A tryptophan on a loop is the landmark of this site on a GCN5-related N-acetyltransferase from Streptomyces laurentii. Much of the rest is an arginine-rich helix with a hydrophobic patch. The structures and binding effects here are computed, not measured, and may be mistaken.

Target: MPTPPAPSVPVPAPLVTERLVLRPVRTRDVPAVTRLWTDPEVRRHLGGPVADAVVRIRQRRIVGASQCRAVERTRDGAVIGLVTVEPDGRGGETEVSYQFLPEYWGQGYAREAVAAAVARALEDVPSVVAVTQEANVRSRRLLEAVGMAHAESFVEWDAHQVLYRRTAPGKR

Starting minibinder: SRLIRDLLRPGVFSTEDEDGIRVLEVEYDPSERVASFRVRFKSGRERVVELEAEDFIFFKSPSEVLDAVREIARELQ

The two are predicted to dock like this:
């Protein structure tokens, strides 16, 4: 006899870092998050800008989305990015993805945010994966810097992709 | 994803909304990670709506996915 669906996933608890708070998406974040989906520079290695009809659907559903945290810079409250942790992602493993606005690149923010999200996820799951295009050097350096290792390569969307994985430390 | 697996089960969910837009069929391309939904309007015209795998993180149930597909389809009429 099948069990009922799992209970709804609660909104994720905030993560605090040196310069950032990763927290549930609020209504005030929607303009910044929309830029992540529509800016061609952000989307260069993600298949290009999200279609307008899909953007509207995402806008209505992003506030309170249980898998998503907005990345807020603590010194001025700027919303600079989005980090998503999907429990049943690529290959059934927990998958992290992230997008940051271009004006905040090159300052270590993405590394700081993703490191916190991966560490937190590994408290609950045995491994975390991330996928990026092989050509996306910035993202590959970030994933390596947060302790993830290149595990697989494949072709998707007519582009070479690489999968990175980090495994929870074993018991000593 | 569980939602994609749920949508692909035999006995495809086919509920018209009040606008008469019915989702007839869903197919999933695992290599491109795209779900394709064939929809029929009151006029009898059919269209295909595509959702990428990454779009599914925004939905909690198959019914929410089908509602979104019908919304996109209305823009294609």
């Amino acid at each position: 006899m099948p069990t009922p669906p799992a209970p709804s996933v609660p909104v994720p608890a905030p993560l605090v870092t040196e310069r950032l708070v990763l927290r549930p998406v609020r209504t005030r974040d929607v303009p910044a998050v929309t830029r992540l989906w529509t800016d061609p520079e952000v989307r260069r290695h993600l298949g290009g800008p999200v279609a307008d009809a899909v953007v509207r659907i995402r806008q209505r559903r992003i506030v309170g989305a249980s898998q998503c945290r907005a990345v807020e810079r603590t010194r001025d409250g700027a919303v600079i990015g989005l980090v998503t942790v999907e429990p049943d992602g690529r290959g059934g493993e927990t998958e992290v993805s992230y997008q940051f606005l271009p004006e905040y690149w090159g300052q270590g923010y993405a590394r700081e945010a993703v490191a916190a999200a991966v560490a937190r996820a590994l408290e609950d799951v045995p491994s975390v994966v991330a996928v990026t295009q092989e050509a996306n050097v910035r993202s590959r350096r970030l994933l390596e810097a947060v302790g993830m290792a290149h595990a697989e390569s494949f072709v998707e969307w007519d582009a070479h992709q690489v999968l990175y994985r980090r495994t929870a430390p074993g018991k000593r | 994803s569980r939602l994609i697996r749920d949508l692909l089960r035999p006995g495809v969910f086919s509920t018209e909304d009040e606008d008469g837009i019915r989702v007839l069929e869903v197919e999933y391309d695992p290599s491109e990670r795209v779900a394709s939904f064939r929809v029929r309007f009151k006029s009898g015209r059919e269209r295909v709506v595509e959702l990428e795998a990454e779009d599914f993180i925004f939905f909690k149930s198959p019914s929410e996915v089908l509602d979104a597909v019908r919304e996109i389809a209305r823009e294609l009429q």

Initially, binder V34 and E52 lie against that tryptophan, W157. Binder F58 nestles among target W37, R58, R61 and I62, while the binder's third helix covers target A53 and I57 and offers carboxylates to nearby arginines.

## Mutant 1

The binder edits E to G at position 32, E to K at 52, A to Q at 68 and E to D at 75 are predicted to destabilize the complex greatly. The original residues span the site from target W157 to R56. The mutant cannot be placed reliably, leaving the cause unresolved.

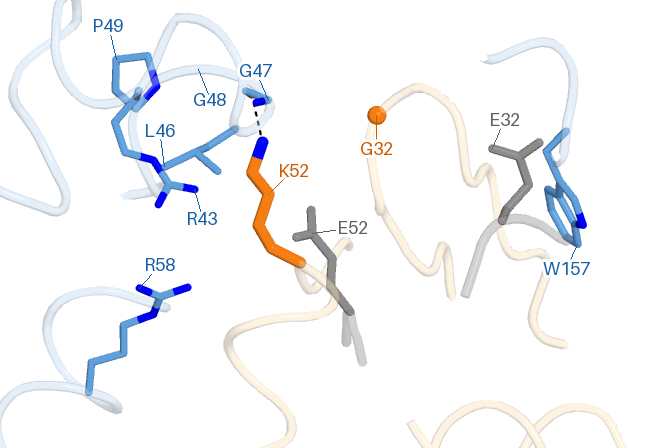
E to K at 52 and E to G at 32 (old side chains gray, new orange), with target R43, R58 and W157 (blue). Each close-up shows one of several predicted models, with close polar atoms joined by dashes; a bond that most other predictions lack is treated as absent in the text.

## Mutant 2

For D to A at position 55 and I to E at 57, the predicted effect is strongly negative. No dependable pose emerges, but these second-helix edits remove a salt-bridge partner of target R58 and may bring a repelling charge beside target E86.

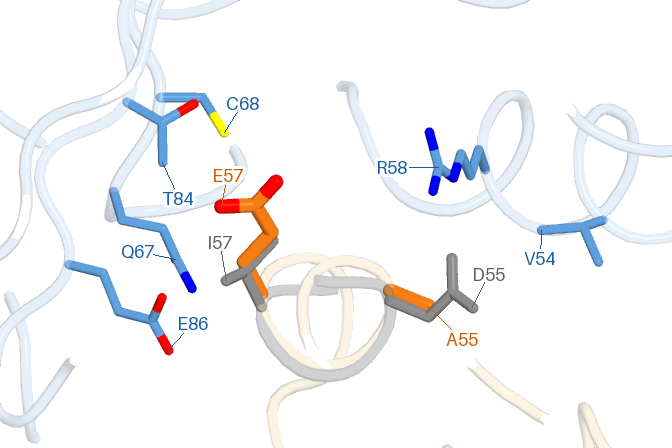
I to E at 57 and D to A at 55, with target R58 and E86.

## Mutant 3

Combining F to Y at position 59 with A to E at 68 is predicted to destabilize the complex severely. Both original side chains rest on target I57, which may disfavor polar neighbors, though the new arrangement is uncertain.

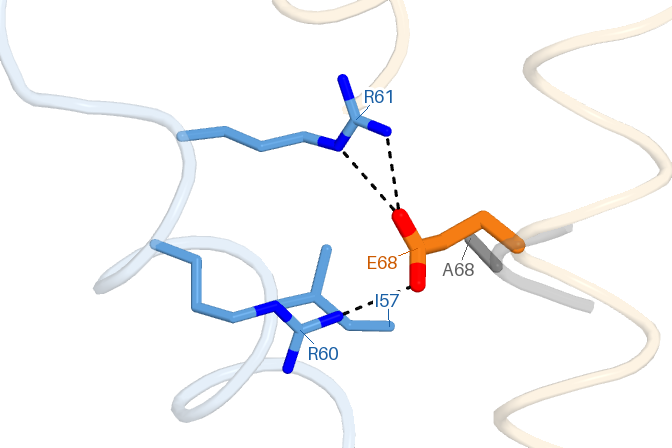
A to E at 68, with target I57, R60 and R61.

## Mutant 4

With A to E at position 68 and I to L at 72, the predicted effect is about neutral. Binder L72 still covers target A53 and I57. Binder E68 pairs with target R60 and R61, but binder E71 loses R60. This tolerance casts suspicion on the previous mutant's tyrosine.

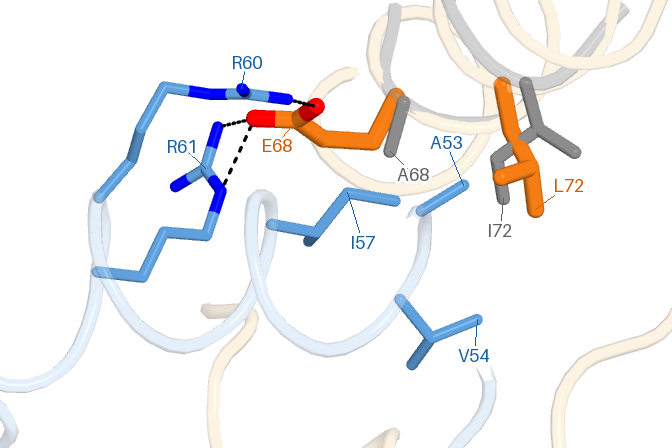
I to L at 72 and A to E at 68, with target I57, R60 and R61.

## Mutant 5

I to T at position 72 and E to M at 75 have a large negative predicted effect. Threonine only grazes target A53 and I57, and methionine touches target R56 without the former salt bridge. The third helix probably loses both burial and charge pairing.

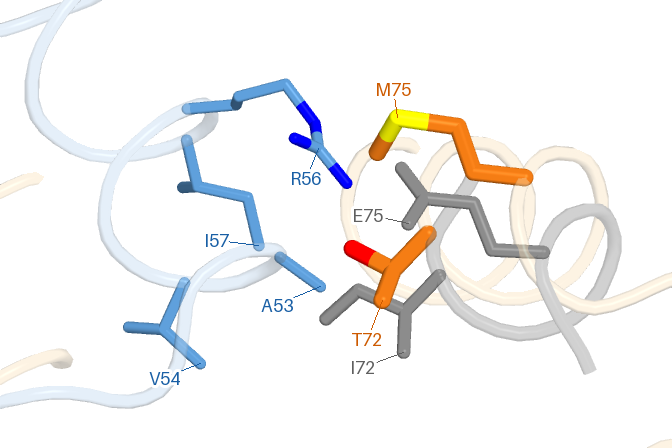
E to M at 75 and I to T at 72, with target A53, R56 and I57.

## Mutant 6

D to E at position 55 with F to Q at 58 is predicted to destabilize the complex sharply. There is no trustworthy pose, but glutamine seems a poor substitute for a ring lodged against target W37 and I62. The longer acid might also disturb pairing with target R58.

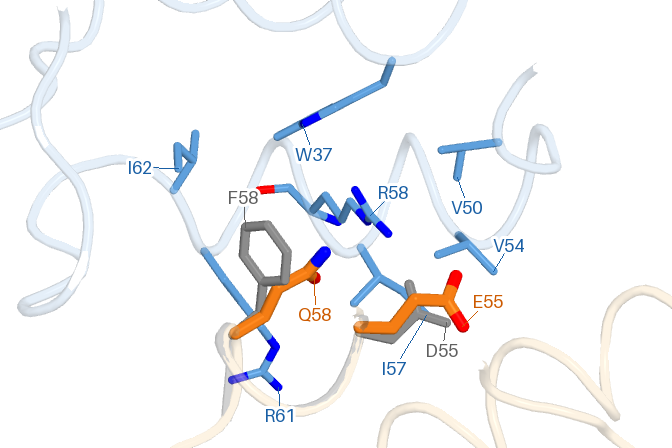
F to Q at 58 and D to E at 55, overlaid on the earlier pose, with target W37, R58 and I62.

## Mutant 7

I to V at position 57 and E to Q at 64 are predicted to stabilize the complex. The smaller valine touches target Q67 and T84 as well as E86, while glutamine trades a salt bridge with target R61 for a hydrogen bond. Either could help, and this becomes the running best.

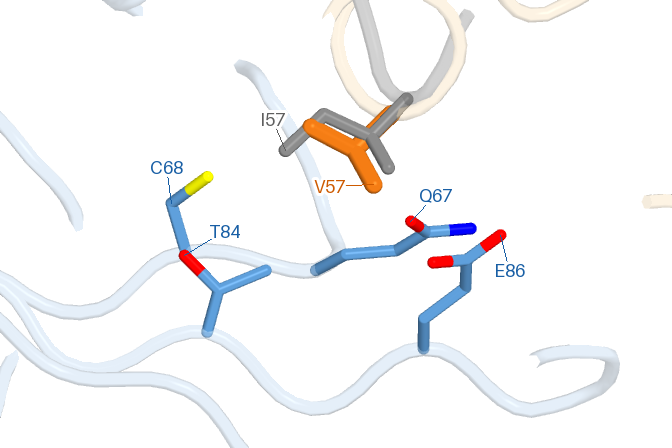
I to V at 57, with target Q67, T84 and E86.

## Mutant 8

For E to N at position 32, E to R at 54, V to A at 57 and E to D at 75, the predicted effect is negative. Binder position 54 gives up salt bridges to target R43 and R58 and puts positive charge near target R90, while binder F58 loses target W37. Such losses probably outweigh new hydrogen bonds to target W157 and Q67.

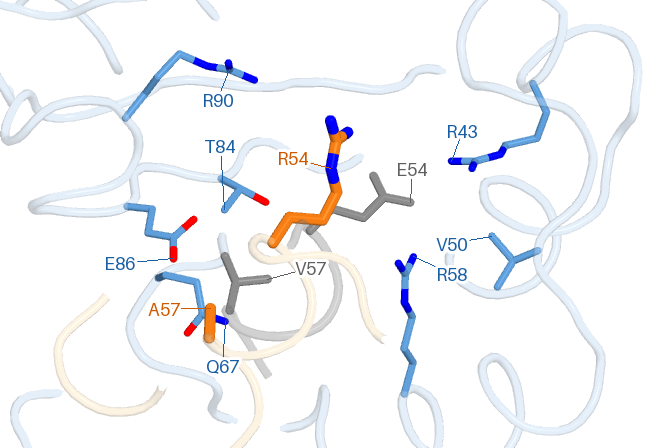
E to R at 54 and V to A at 57, with target R43, R58, Q67 and R90.

## Mutant 9

D to E at position 6, R to K at 9, E to R at 32 and E to L at 52 have a positive predicted effect. Leucine settles against target W157, which glutamate only brushed in the running best, plausibly giving the ring a better hydrophobic partner. Binder R32 keeps a backbone hydrogen bond to W157 and binder S31 gains one; positions 6 and 9 make no lasting contact. All four edits carry forward.

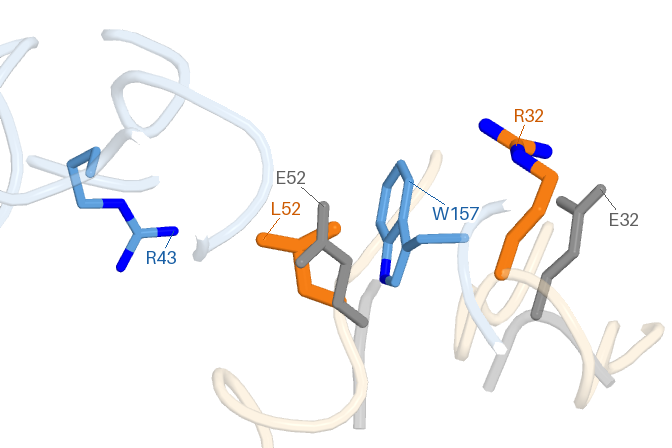
E to R at 32 and E to L at 52, with target R43 and W157.

## Mutant 10

Together, R to L at position 33, L to V at both 51 and 52, and A to V at 68 are predicted to destabilize the complex greatly. Placement is uncertain, but leucine cannot reproduce binder R33's salt bridge to target E156, and the valines may upset packing at target W157 and I57.

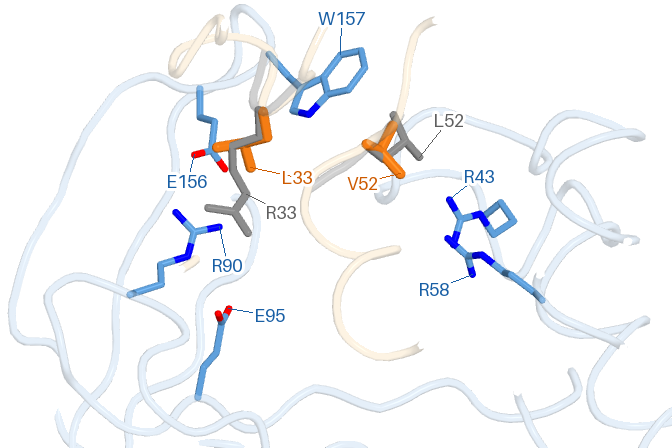
R to L at 33 and L to V at 52, overlaid on the earlier pose, with target E156 and W157.

## Mutant 11

F to M at position 59 plus E to A at 75 has a negative predicted effect. Methionine loses the ring's contact with target I57 and scarcely reaches R61, which binder Q64 also releases. Alanine forfeits the salt bridge to target R56, so either edit could contribute.

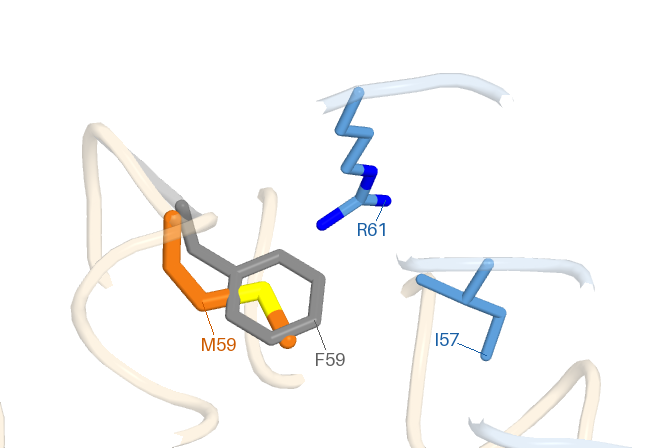
F to M at 59, with target I57 and R61.

## Mutant 12

With L to P at position 52 and V to A at 57, the predicted effect is strongly negative. Proline leaves target W157 and, lacking an amide hydrogen, may distort the binder's third strand. Alanine only skims target E86, where valine made firmer contact.

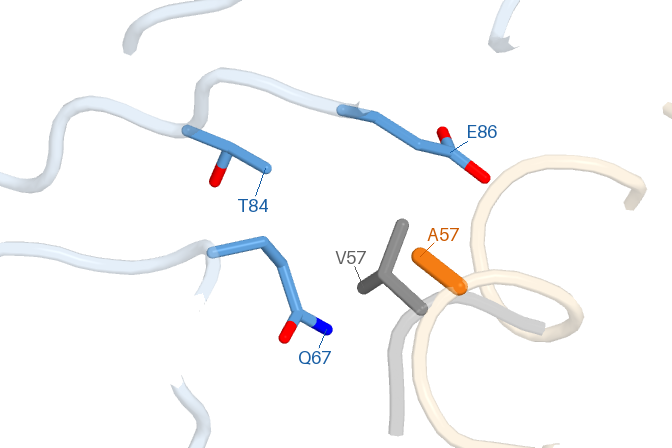
V to A at 57, with target Q67, T84 and E86.

## Mutant 13

V to T at position 34, R to A at 47, V to I at 57 and Q to E at 64 leave predicted stability essentially unchanged. Binder T34 loses target W157, while binder E64 regains its salt bridge to target R61. Mutant 7's edits are thus undone without evident cost, which the contacts do not explain. The running best stands.

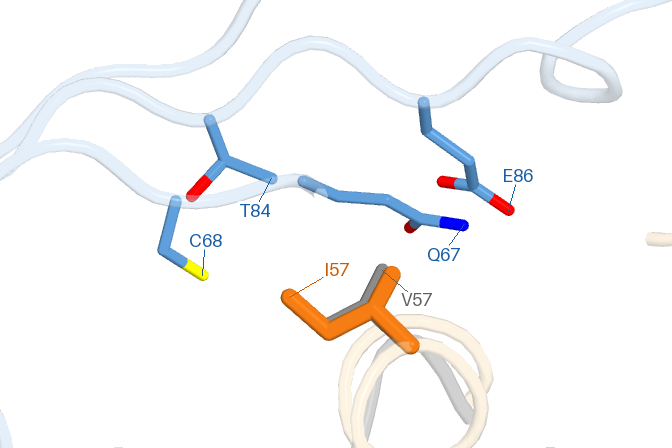
V to I at 57, with target Q67, T84 and E86.

## Mutant 14

R to H at position 2, P to L at 30, R to I at 32 and D to R at 55 are predicted to destabilize the complex severely. Without a reliable pose the cause is conjecture, but position 55 now carries the same charge as its former partner, target R58.

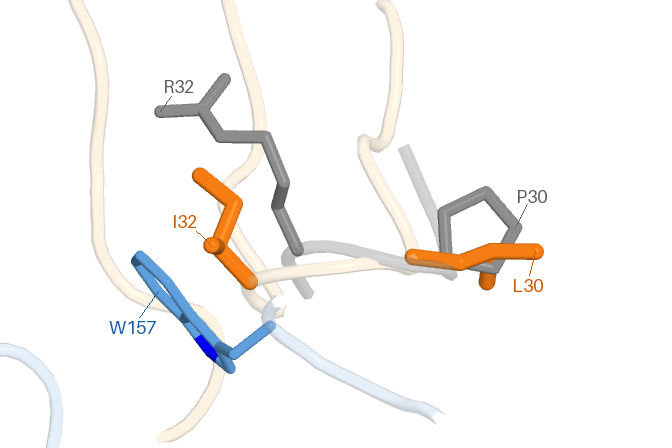
R to I at 32 and P to L at 30, overlaid on the earlier pose, with target W157.

## Mutant 15

S to M at position 1 and I to V at 21 make little predicted difference. Binder M1 gains a backbone hydrogen bond with target D88, and position 21 stays off the interface. Neither edit is kept.

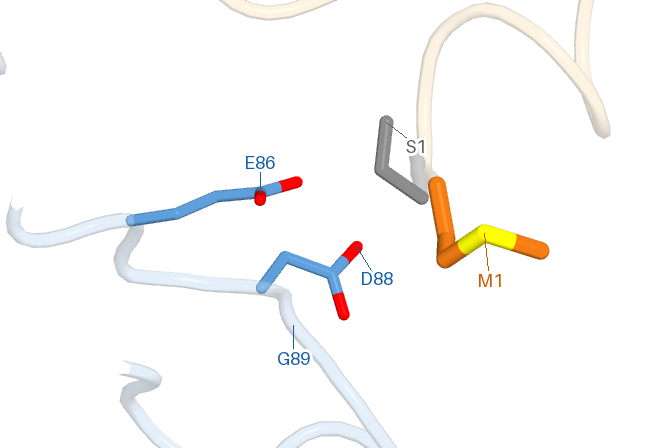
S to M at 1, with target E86, D88 and G89.

## Mutant 16

For T to S at position 15, E to K at 16, L to E at 52 and V to I at 57, the predicted effect is negative. Positions 15 and 16 lack persistent contacts, and 57 still touches target E86. Binder E52 swaps packing against target W157 for a salt bridge to target R43, apparently a poor exchange.

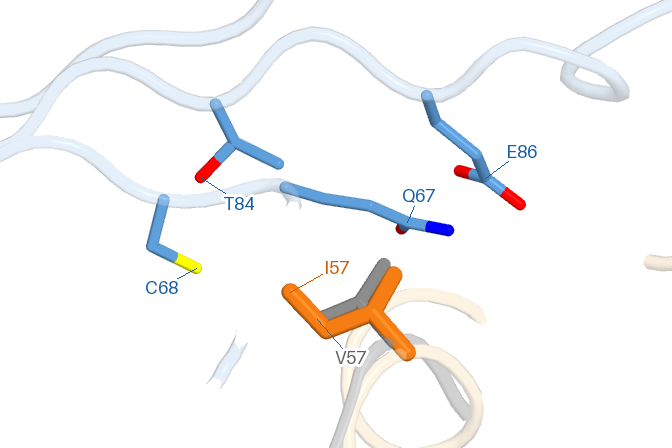
V to I at 57, with target Q67, T84 and E86.

## What the target wants

The overall best is mutant 9, which includes mutant 7's edits. Its interface is confidently modelled, and its complex is predicted to be far more stable than the starting one.

Final sequence: SRLIRELLKPGVFSTEDEDGIRVLEVEYDPSRRVASFRVRFKSGRERVVELLAEDFVFFKSPSQVLDAVREIARELQ

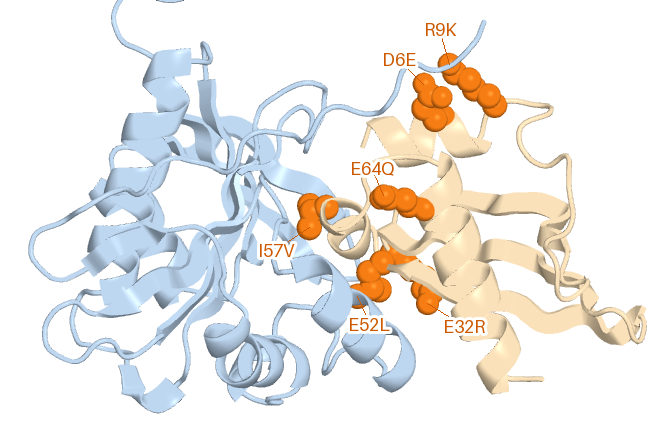
The final complex, target pale blue and binder pale orange, with side chains that differ from the start as orange spheres.

The predictions favor a hydrophobic center edged with acids, although edits always came in groups, so individual preferences are inferred. Binder F58, F59, A68 and an isoleucine or leucine at 72 cover the target helix. Around them, binder E54, D55, E71 and E75 meet target R43, R58, R60 and R56, while glutamine or glutamate at 64 engages target R61. Valine or isoleucine suits binder position 57.

At target W157, the predictions favor binder L52 and backbone hydrogen bonds from positions 31 and 32, with binder R33 pairing with neighboring target E156. They argue against positive charge at binder 54 or 55, replacing the central phenylalanines, shrinking 57 to alanine or 72 to threonine, removing the acid at 75, and putting proline or a charge at 52.